# A nanobody against a bacterial EVE domain

The starting design was a nanobody of 117 residues, set against the strands and adjoining loops of an EVE domain from Pseudomonadota. Every structure here was computed, and every binding outcome was inferred from those models without measurement.

Target sequence: MTRYWIAVACYEHVRIGREGGFMQVCHGKATPLKRLREGDIVAYYSPTERLGEKSPCQSFTSIGRVAGGEPYQVHMFDEFYPYRRDVVWFDAQVARLDHCWPD

Starting nanobody: QVQLQESGGGLVQPGGSLRLSCAASGSISSATFVGWYRQAPGKQREPVAISFLDIVTTYAEPVKGRFTISRDNAQNKVYLQMNSLKPEDTAVYYCWLFSPEDDGNSWGQGTQVTVSS

Numbering runs sequentially along each chain and follows no antibody scheme. The binder's CDR1 lay against target F60 and I63, while CDR2 covered target Y4, I6, A43, Y45 and F60. CDR3 reached target I41, I63 and the stretch from F90 to V94, and framework residues touched target Q93, L97 and W101. Each mutation was made in the binder, on the best design so far, called the current lead.

## The aromatic contacts and CDR1

The first design changed F to L at position 52 and W to F at position 96, and the predicted effect was a large reduction in binding. In CDR2, F52 had spanned target Y4, I6, A43 and F60, while W96 in CDR3 had rested on target Q93 and V94. The smaller side chains may have left gaps, but the design had no reliable pose and neither mutation could be blamed alone.

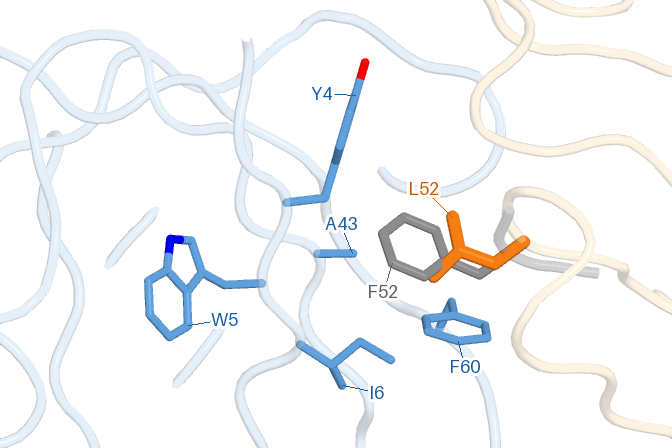
F to L at position 52, overlaid on the earlier pose near target Y4, I6, A43 and F60, with the old side chain gray, the new one orange and target residues blue. Only one of the repeated predictions is pictured each time, with dashes for its possible hydrogen bonds; the text follows the consensus of the predictions, so the two can differ.

When F to M at position 33 and F to T at position 98 were introduced, the computed verdict was severe impairment. Both rings had touched target I63, with F33 also meeting target F60, and F98 meeting target F90 and A92. No dependable complex emerged, perhaps because flexible methionine and small, polar threonine replaced broad nonpolar faces poorly.

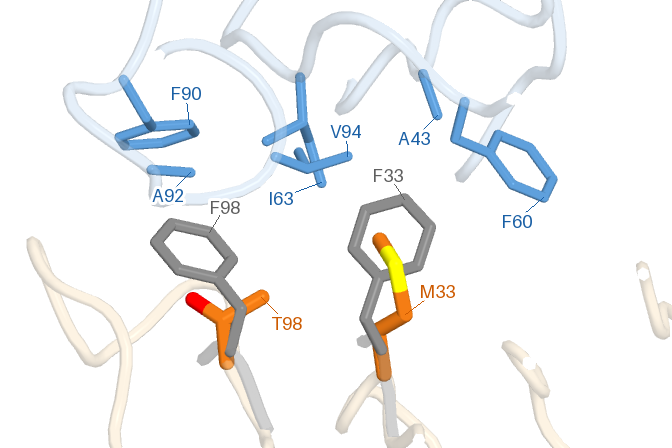
F to M at position 33 and F to T at position 98, overlaid on the earlier pose near target F60, I63, F90 and A92.

Against the current lead, T to D at position 32 was predicted to bind far more weakly. This CDR1 threonine had leaned on target I63, and with aspartate the model could not place the binder reliably. A charge probably cost too much to desolvate beside that hydrocarbon side chain.

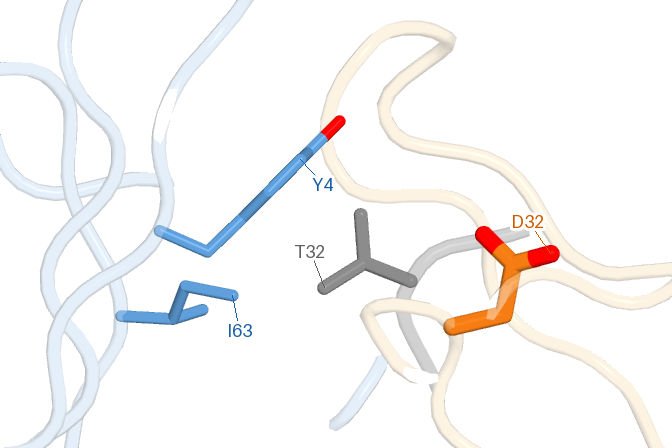
T to D at position 32, with target Y4 and I63.

## Position 56 in CDR2

By prediction, V to K at position 56 left the binder holding the target more tightly. Valine had touched target I6 and F60, and lysine kept both while reaching target Y45. Its long hydrocarbon stem can lie along aromatic rings while the charged tip stays wet, which may explain the gain. Elsewhere, binder F33 picked up target V94 and binder I55 picked up target I6. This design became the current lead.

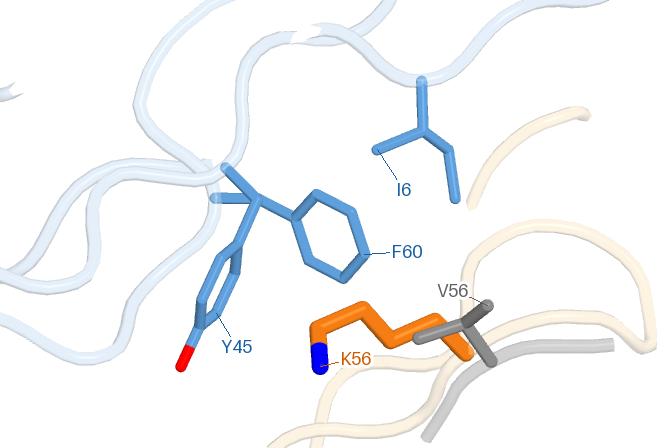
V to K at position 56, with target I6, Y45 and F60.

Modelled affinity after K to Y at position 56 stood far below that of the current lead. Lysine's fit against target I6, Y45 and F60 gave way to an uncertain pose. The site seemed to accommodate a slender, flexible chain better than a rigid ring.

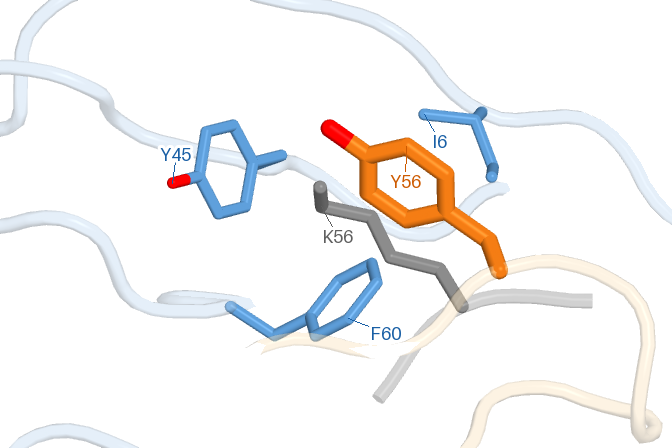
K to Y at position 56, with target I6, Y45 and F60.

## The loops over the target's strands

With F to V at position 52 and E to Y at position 101, predicted affinity was greatly diminished, and no trustworthy pose remained. Binder E101 had only grazed target T2, whereas F52 had filled the patch around target I6 and A43. Loss of the ring was the likelier cause, although the pairing left that unproven.

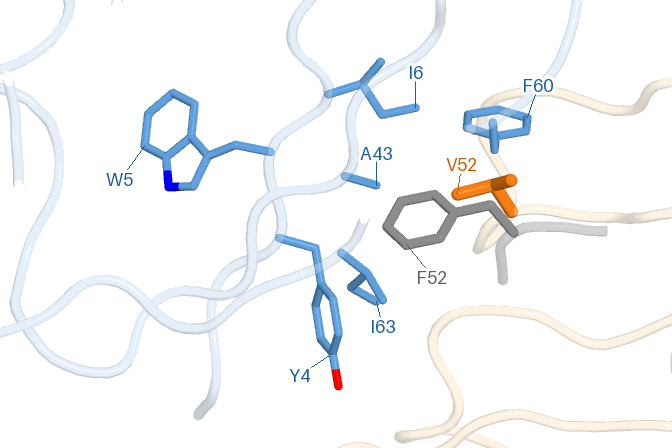
F to V at position 52, with target Y4, I6, A43 and F60.

The computed effect of F to V at position 33 was a steep reduction in binding. In the current lead, F33 bridged target F60, I63 and V94, and this mutation alone was enough to unsettle the complex. Valine is also hydrophobic, so the position apparently needed reach as well.

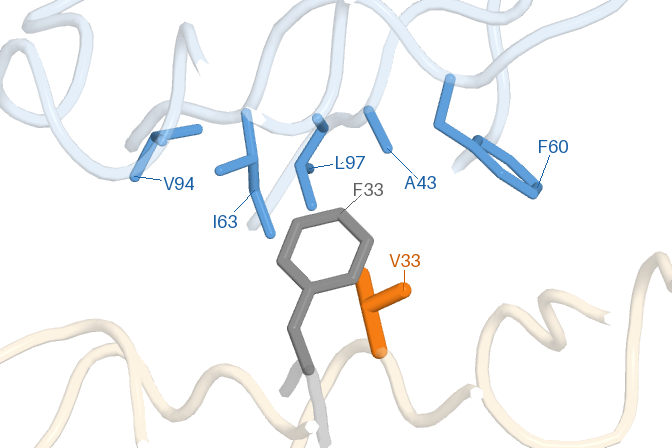
F to V at position 33, with target F60, I63 and V94.

Introducing K to I at position 56 and N to D at position 105 brought a prediction of heavy impairment, with no convincing pose. K56 had lain across target I6, Y45 and F60, and N105 in CDR3 had hydrogen bonded to the backbone of target D91 and Q93. Isoleucine is shorter than lysine, and aspartate lacks asparagine's side-chain hydrogen bond donor, so either could have been responsible.

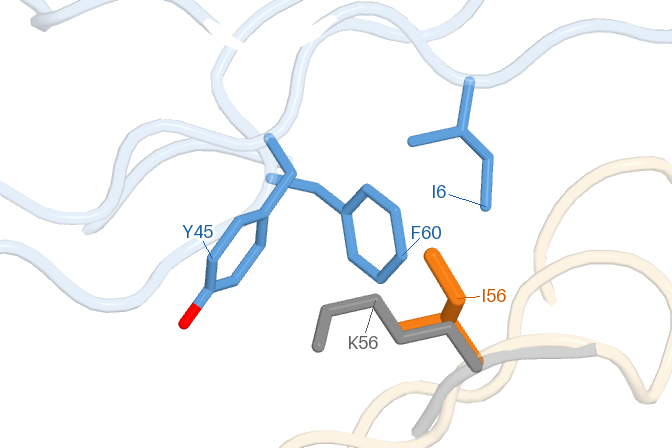
K to I at position 56, overlaid on the earlier pose near target I6, Y45 and F60.

A design with F to L at both positions 52 and 98 was modelled as much weaker than the current lead. The first ring had covered target Y4, I6, A43 and F60, and the second target I63, F90 and A92. Two leucines preserved the nonpolar chemistry but gave no settled pose, suggesting that size or flatness mattered at one or both sites.

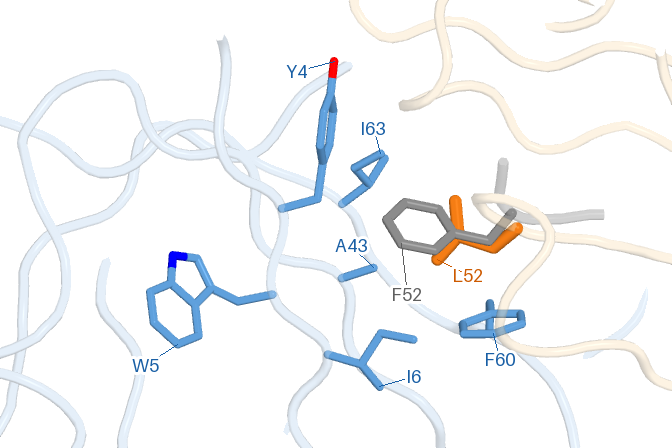
F to L at position 52, with target Y4, I6, A43 and F60.

Together, F to Y at position 33 and F to L at position 98 were expected to leave the binder far less tightly attached. The model no longer found a clear placement. Tyrosine may have pushed a hydroxyl into the nonpolar patch of target F60, I63 and V94, or leucine may have covered target F90 and A92 poorly.

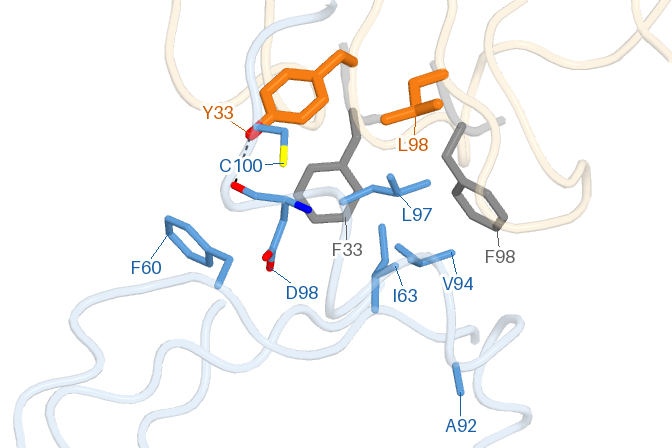
F to Y at position 33 and F to L at position 98, with target F60, I63, A92 and V94.

Predicted affinity after F to V at position 52 and W to S at position 96 fell far short of the current lead's. These mutations removed the rings lying on the target's I6 patch and on target Q93 and V94. The pose became unreliable, plausibly because so much packing surface disappeared at once.

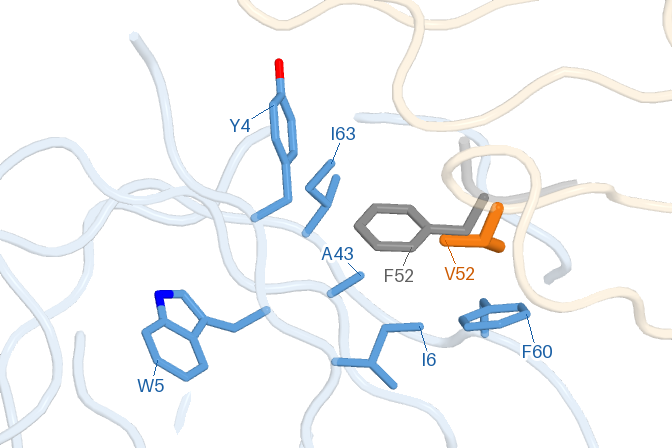
F to V at position 52, with target Y4, I6, A43 and F60.

## CDR2, CDR3 and the edges of the interface

With T to I at position 58 and P to Y at position 100, predicted affinity was greatly improved. In CDR2, T58 had touched target Y45 and F60, and isoleucine added target S59 and W101. Binder I50 now packed against target F60 and W101, and binder A60 against target W101, suggesting a more continuous nonpolar cluster.

In CDR3, tyrosine kept proline's contacts with target I41 and F90, reached target R65 and hydrogen bonded to target Y4. Either mutation could have supplied the gain, and both were carried into the new current lead.

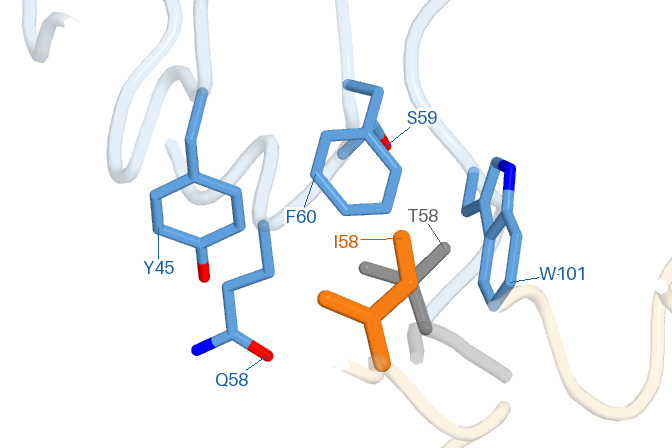
T to I at position 58, with target Y45, S59, F60 and W101.

The modelled effect of I to M at position 50 and G to F at position 104 was a reduction in binding. Methionine kept isoleucine's contacts with target F60 and W101. Glycine had just brushed target V94, and phenylalanine found no stable partner, while binder T32 lost a contact with target Y4. These small changes did not clearly explain the decline.

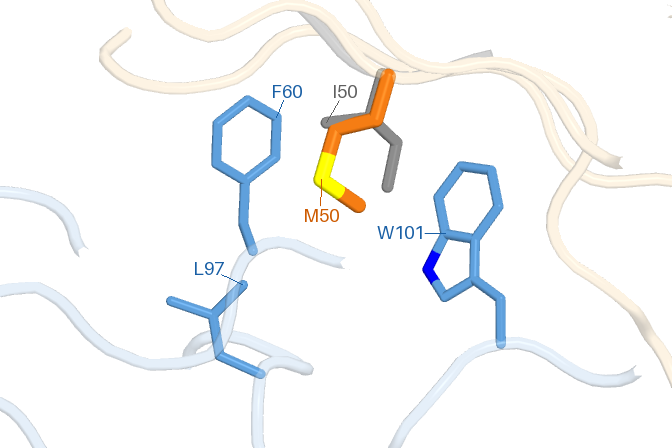
I to M at position 50, with target F60, L97 and W101.

When F to I at position 98 was introduced, the predicted verdict was severe impairment. In the current lead, F98 sat on target V94 and A95, and isoleucine yielded no credible complex. This isolated mutation suggested that the site favored a flat ring over a branched chain, consistent with the earlier threonine and leucine designs.

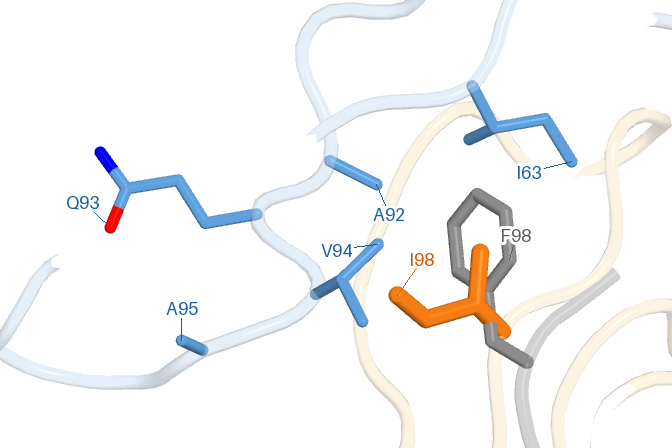
F to I at position 98, with target I63, V94 and A95.

Compared with the current lead, F to L at position 33 with I to T at position 58 was computed to bind more weakly. Leucine kept target I63 but lost target F60 and L97, while threonine kept target Y45 and F60 but lost target S59 and W101. Binder I50 and A60 also let go of target W101, and binder K64 lost a hydrogen bond to target Q58. A new hydrogen bond from binder W107 to target Q93 apparently did not compensate.

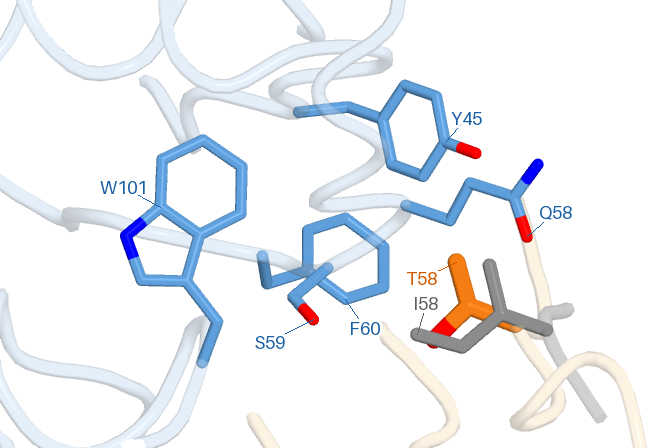
I to T at position 58, with target Y45, S59, F60 and W101.

By prediction, K to W at position 56 and G to L at position 104 left the binder holding the target far less tightly, without a well-defined pose. Tryptophan may have fitted poorly among target I6, Y45 and F60, as tyrosine seemed to. Leucine could also have disturbed CDR3 where glycine had skimmed target V94.

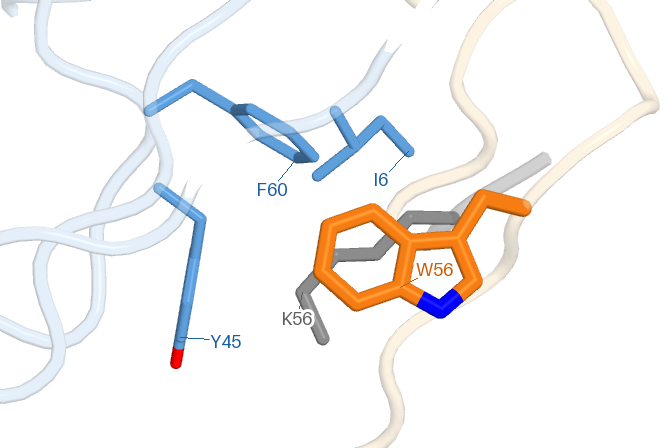
K to W at position 56, with target I6, Y45 and F60.

## The whole interface

The best design carried V to K at position 56, T to I at position 58 and P to Y at position 100. It had a confidently modelled interface and was predicted to bind far better than the start.

Final nanobody: QVQLQESGGGLVQPGGSLRLSCAASGSISSATFVGWYRQAPGKQREPVAISFLDIKTIYAEPVKGRFTISRDNAQNKVYLQMNSLKPEDTAVYYCWLFSYEDDGNSWGQGTQVTVSS

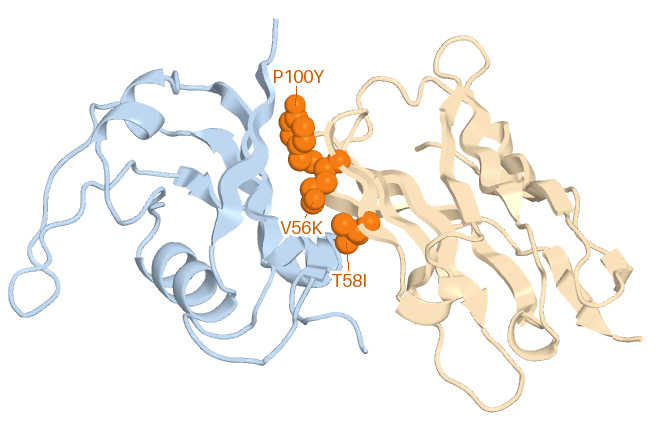
The final complex, with the target pale blue, the binder pale orange and side chains that differ from the start as orange spheres.

The predictions favored broad nonpolar coverage of this target. They supported phenylalanine at binder position 33, over target F60, I63 and L97, and at position 98, over target V94 and A95. Binder F52, over target Y4, I6, A43 and F60, also looked important, as did W96, though neither was mutated alone. Around this core they favored a long, flexible lysine at position 56, together with the pairing of isoleucine at 58, reaching target W101, and tyrosine at 100, hydrogen bonding to target Y4. They argued against shrinking the binder's aromatic contacts, placing aspartate at position 32 beside target I63, or putting a bulky ring at position 56.